Nanobody variants against pig AQN-3

Our target was AQN-3, a carbohydrate-binding protein from the pig, Sus scrofa. The site was a set of strands and adjoining loops, with aromatic and aliphatic side chains lying among polar ones.

The target's sequence: AQNKGSDDCGGFLKNYSGWISYYKALTTNCVWTIEMKPGHKIILQILPLNLTCGKEYLEVRDQRAGPDNFLKVCGGTGFVYQSSHNVATVKYSRDSHHPASSFNVYFYGIPQGAKA

The starting binder, a nanobody of 123 residues: EVQLLESGGGEVQPGGSLRLSCAASGFTLGSDLMSWYRQAPGKQREWVSTIVLSGDTQYAESVKGRFTISRDNAKNTLYLQMSSLRAEDTAVYYCARAELEGGNYVRIFKPVWGQGTLVTVKP

Predicted structure:
């Protein structure tokens, strides 16, 4: 059976690639930390989002958080986030009374000089 | 020029199965993220499934366990195997190639669509 997602709110992810998929969460704030080998950066492919704007959001940051390295979204056709270094975080947050939506993020590492 | 041509739609009874195909030309299918979407009458187009470059797959919750995305790189063709079909699966199904637009750190998927193939699951 597939992971239902409701029990895995956040965590540390060190696989070279994988999915963050979240459904029916009981926790209102979840943070996944993705860490690749030094000398690598992280590509996150955020699939189409149908979160409830104003009630839920997805946020991506890396260790050099700033306007160029920060993404906060609730909807859209999809996004690719490229980190500047080997550590990035994905945060899901919702209002405590709002039912959780699902979302899907695929991540993988590439060497620092490589193009995605 | 890039073209995507969906086929395999039709009418089925509830619980039935269909296999959709998407023939791609003008690009190498295995070099890009590929997706299936669907649009029921009067509804917004919704994401169904994605296969990424590595071959890893993901599905919308409404179709997990019933639909399987796959590709045949030699035939440059994307597939969607649908089973245990329900009335709410009635829609025009589109395959989509994602084009990327944007800046250095954040880019947006801009879908390039086929013409779609209609799947009707009888009530």

Every structure and outcome here came from computation, and no affinity was measured. Residues were numbered sequentially along each chain, without an antibody numbering scheme.

At the start, the binder's CDR2 loop lay against the target's Trp19, Leu47 and Tyr106. Its CDR3 loop ran alongside the target from Thr77 to Gln82, making hydrogen bonds from backbone to backbone. Each round began from the best design so far, which I'll call the reference.

1. We began with S54P, Q58A and F109L, a combination predicted to be affinity-enhancing. In CDR2, proline gave up serine's hydrogen bond to the target's Tyr106. Alanine lost glutamine's bond to the target's Ser21 but still touched Trp19 and Asn104. In CDR3, leucine kept phenylalanine's backbone bonds and its contacts with the target's Gly78, Phe79 and Val80, though it no longer reached Gln45. These losses hardly explained a gain, and no single mutation could take the credit. All three went into the reference.

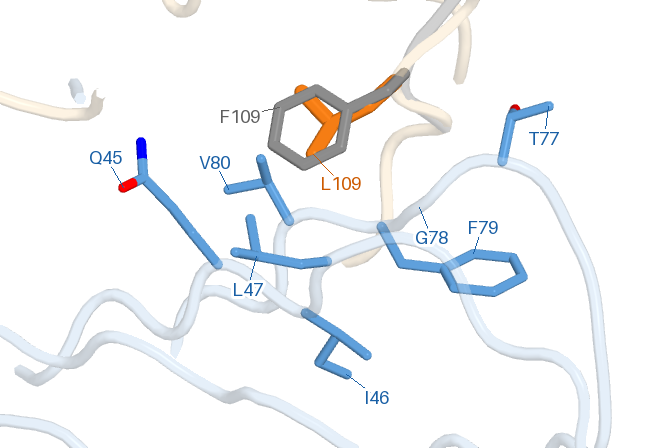
F109L near the target's Gln45, Gly78, Phe79 and Val80, with the old side chain gray, the new one orange and target residues blue. Each close-up shows one of several predicted models, with close polar atoms joined by dashes; the text counts only contacts that most of the models share.

2. Under A98D, Y105I and L109F, predicted binding was far worse. All three lay in CDR3. Ile105 kept the backbone bond to the target's Gln82 while trading contact with Asn69 for Tyr81, and Phe109 leaned on the target's Thr77 instead of Phe79. Position 98 had no steady target contact before or after, although a charge at the loop's base might have disturbed its shape. The effects could not be separated, and the reference stood.

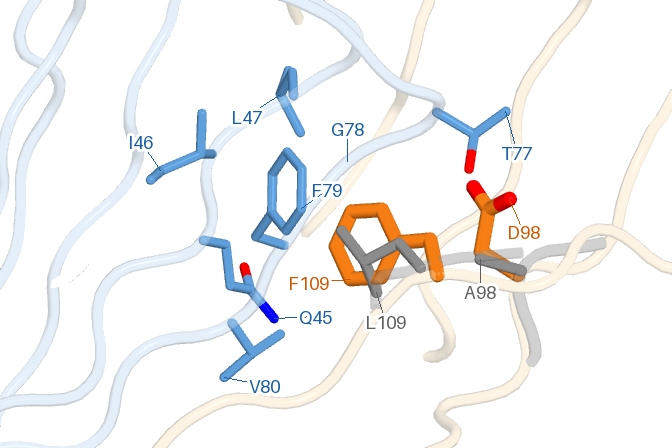
L109F and A98D, shown with the target's Thr77, Gly78, Phe79 and Val80.

3. Now, when it came to V52H, modelled binding got far worse. This CDR2 valine had nestled against the target's Trp19 and Tyr106, and with histidine the binder could not be placed reliably. A larger, more polar ring plausibly fitted badly against those aromatic side chains. Val52 stayed.

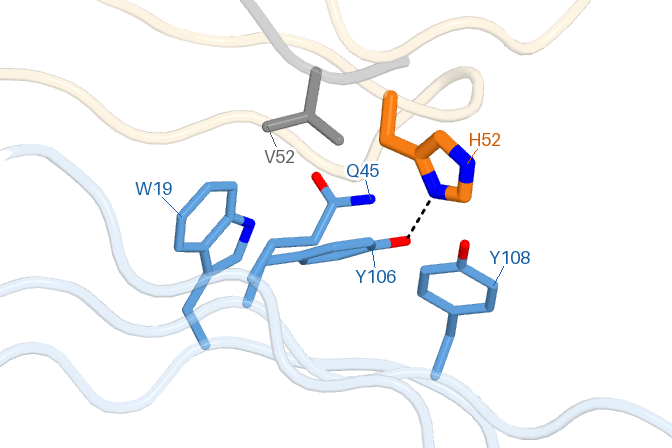
V52H beside the target's Trp19, Gln45, Tyr106 and Tyr108.

4. The CDR3 mutation V106F was classed by the prediction as affinity-reducing. Valine had rested on the target's Leu71 and Tyr81, and phenylalanine kept both and added Phe79. Elsewhere, the binder's Asp56 gained a salt bridge to the target's Lys4, while the binder's Leu100 came away from the target's Val80. Perhaps the bulky ring made its extra contact by nudging the rest of the interface out of place. The reference kept valine.

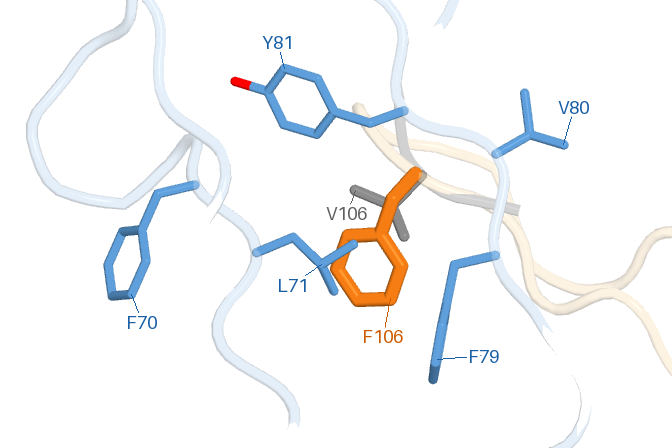
V106F among the target's Leu71, Phe79 and Tyr81.

5. With L109N, computed binding was far worse. Leucine had covered the target's Gly78, Phe79 and Val80, whereas the asparagine variant yielded no trustworthy complex. The two side chains are similar in size, so the likely trouble was polarity: an amide is costly to bury against a greasy surface unless it finds hydrogen-bond partners. The mutation was dropped.

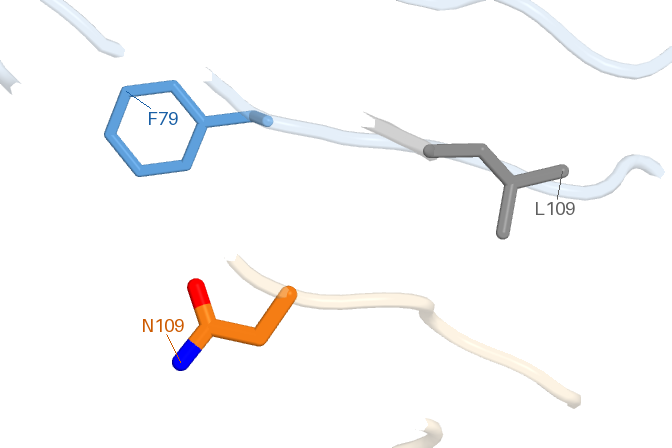
L109N with the target's Phe79, the old binder superimposed on the new pose.

6. As for I108R, predicted binding got better. Isoleucine and arginine both lay against the target's Phe79 from this CDR3 position. Arginine can offer an aromatic ring both a hydrocarbon stem and a flat, positively charged tip, which may have suited it here. Farther off, the binder's Val52 and Pro54 picked up the target's Leu47 and Tyr106, respectively, so the benefit need not have been purely local. Arg108 joined the reference.

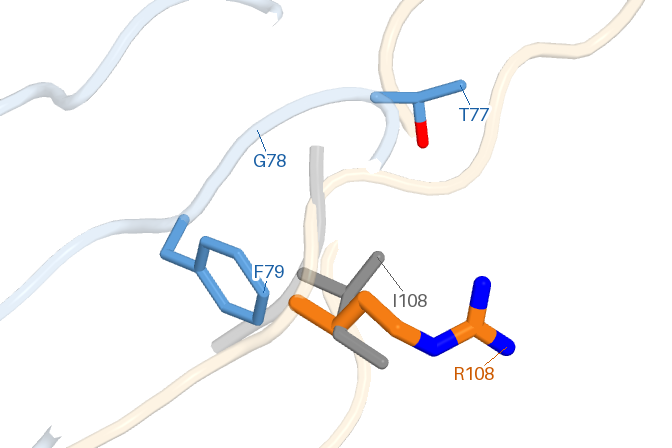
I108R next to the target's Thr77, Gly78 and Phe79.

7. Back in CDR2, D56G came out as affinity-neutral in the prediction. Aspartate had pressed against the target's Trp19 and hydrogen-bonded both to it and to the backbone of the target's Ala1. Glycine only grazed Trp19. Those bonds apparently brought little net benefit, as can happen when water is an equally good partner. With no clear gain, the reference retained Asp56.

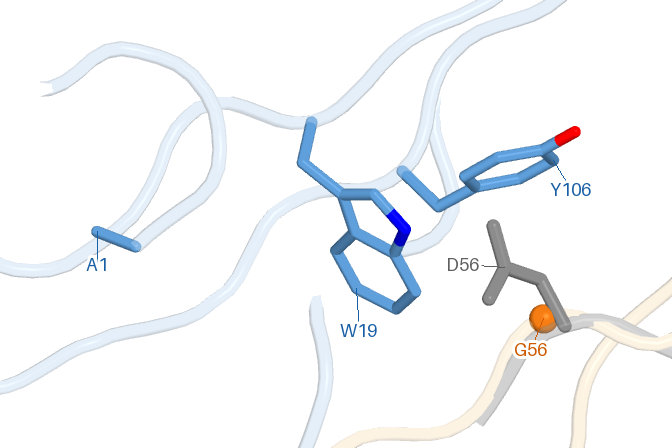
D56G with the target's Ala1, Trp19 and Tyr106.

8. Under R107G, modelled binding was far worse. In the reference, this CDR3 arginine had made a backbone hydrogen bond to the target's Val80, and after the mutation no dependable arrangement emerged. Glycine can make the same bond, so the contact alone did not explain the result. My reading is that its flexibility undermined the extended shape needed to pair with the target's strand. Arg107 remained.

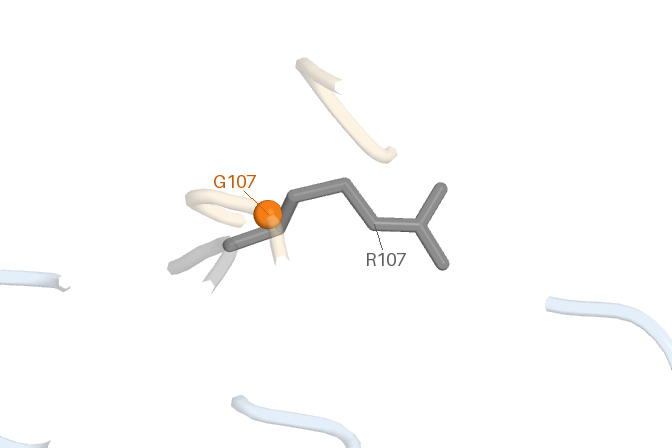
R107G, with the old binder overlaid on the new pose and no target residue near enough to draw.

9. When it came to L109M, computed binding improved. Methionine preserved the backbone bonds to the target's Thr77 and Gly78, still covered Gly78, Phe79 and Val80, and also reached Gln45. The starting phenylalanine had touched Gln45 too, so reach was probably only part of the story. A flexible, unbranched, nonpolar chain may simply have followed this surface more closely. Met109 was carried forward.

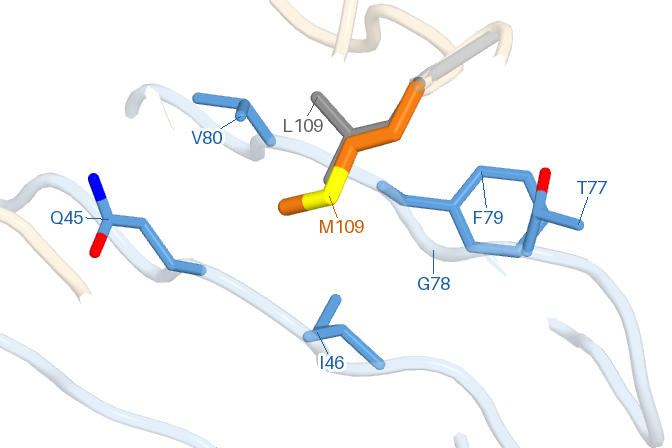
L109M against the target's Gln45, Gly78, Phe79 and Val80.

10. For Y59L, the predicted classification was affinity-neutral. This CDR2 tyrosine had only brushed the target's Asn104, and leucine made similarly faint contact with the target's Asn104 and Tyr23. The side chain seemed too peripheral for the loss of its ring and hydroxyl to matter much. The reference was unchanged.

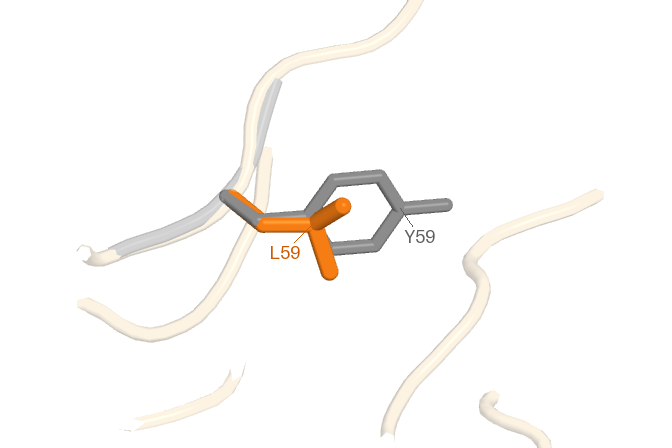
Y59L, with no target residue close enough to appear.

11. With P54W, A58F and Y105E together, predicted binding was far worse. The binder sat differently on the target. Its Trp54 kept proline's contact with the target's Tyr106, added a hydrogen bond there and reached Tyr108, while its Phe58 met the target's Leu47 in place of Trp19. In CDR3, Glu105 lost all of tyrosine's steady contacts, including the backbone bond to the target's Gln82. Added bulk in CDR2, the new charge, or both could have been responsible. None was kept.

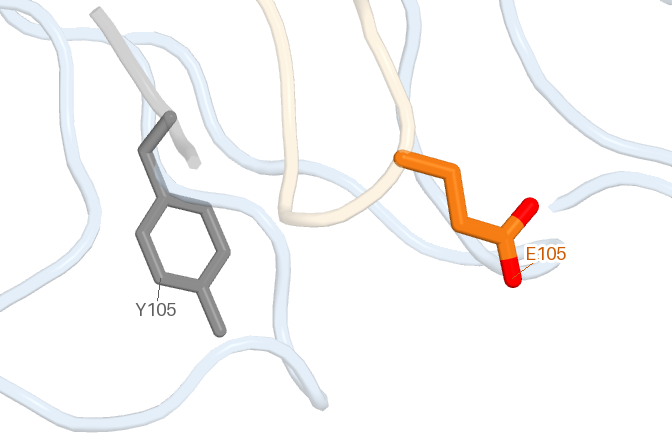
Y105E, with the old binder laid over the new pose and no target residue within drawing range.

12. Turning to L33I, A58N and R108I, modelled binding got worse. In CDR1, Leu33 had rested on the target's Gln45, which isoleucine only skimmed. Asn58 stayed on the target's Trp19 and added a hydrogen bond to the target's Asn104, while Ile108 still touched the target's Phe79. Losing arginine was a plausible cost, given round 6, but this combination did not isolate it. The reference held.

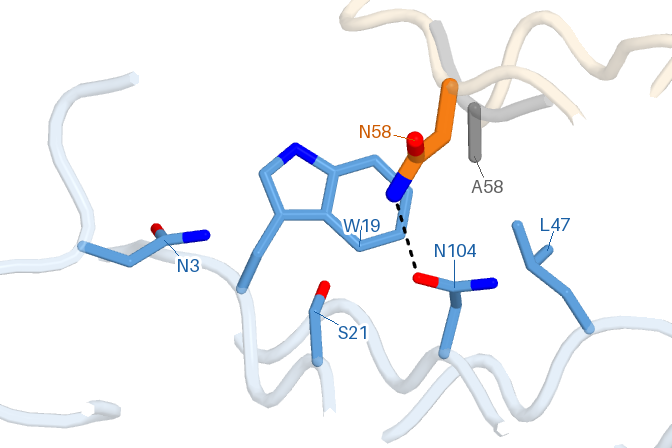
A58N near the target's Trp19, Ser21 and Asn104.

13. The mutation Y105V was computed to be affinity-neutral. Tyrosine had touched the target's Asn69, Ser83 and Ser84, whereas valine touched Asn69 and Tyr81. Both made the backbone bond to the target's Gln82, suggesting that this CDR3 position depended more on strand pairing than on an aromatic ring. That also made the similar isoleucine a less likely culprit in round 2. Tyr105 stayed in the reference.

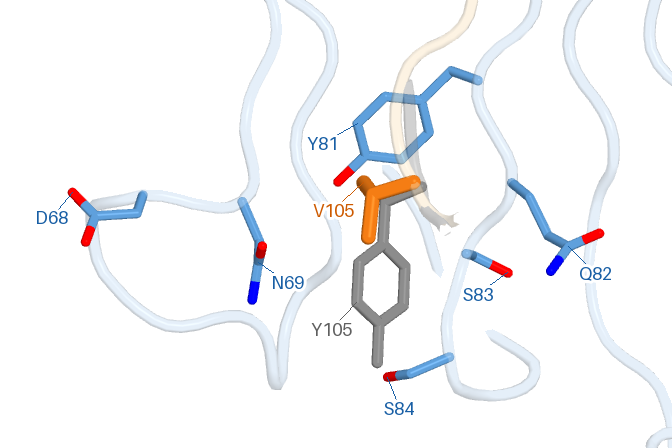
Y105V beside the target's Asn69, Tyr81, Gln82, Ser83 and Ser84.

14. Under V106M, predicted binding was slightly worse. Like phenylalanine, methionine added the target's Phe79 to valine's contacts with Leu71 and Tyr81. Nearby, the binder's Asn104 lost a backbone hydrogen bond to the target's Gln82. Compact, beta-branched valine may have supported the strand best, with pliable methionine easier to accommodate than a rigid ring. Valine was retained.

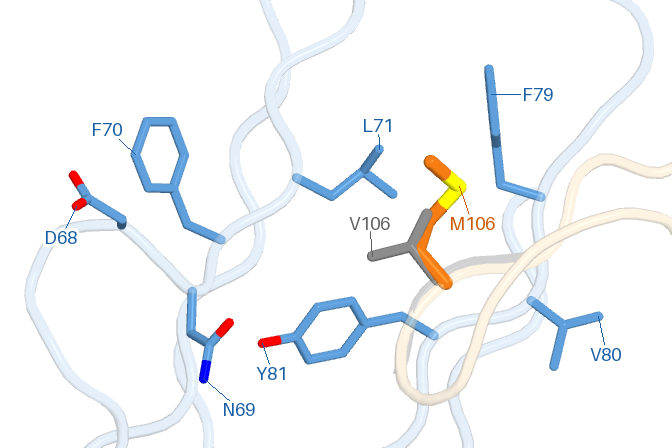
V106M alongside the target's Leu71, Phe79 and Tyr81.

The best design overall was therefore the one from round 9, which differed from the start by S54P, Q58A, I108R and F109M. It was predicted to bind far better than the starting nanobody, and its interface was modelled with confidence.

Its sequence: EVQLLESGGGEVQPGGSLRLSCAASGFTLGSDLMSWYRQAPGKQREWVSTIVLPGDTAYAESVKGRFTISRDNAKNTLYLQMSSLRAEDTAVYYCARAELEGGNYVRRMKPVWGQGTLVTVKP

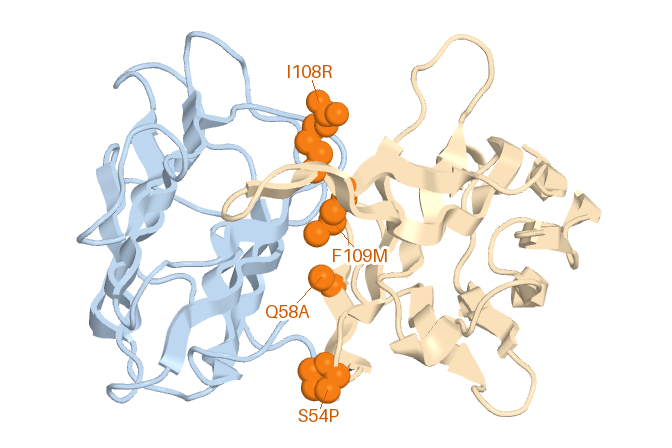
The whole final complex, with the target pale blue, the binder pale orange and the side chains that differ from the start as orange spheres.

So what did this target want from a binder? The predictions favored an extended CDR3 whose backbone, at positions 105, 107 and 109, paired with the target's Gln82, Val80 and Gly78. Along that stretch of the binder, they preferred compact valine at 106, arginine over glycine at 107, arginine over isoleucine at 108, and a flexible nonpolar chain at 109, with methionine the best tried. Position 105 accepted either tyrosine or valine.

In CDR2, they favored small, nonpolar Val52 against the target's Trp19 and Tyr106. The binder's Pro54 and Ala58 were supported only as part of a combination, while positions 56 and 59 tolerated the substitutions tried. The things to avoid, by these predictions, were a bulky polar ring at 52, extra bulk at 106, glycine at 107 and a polar amide at 109.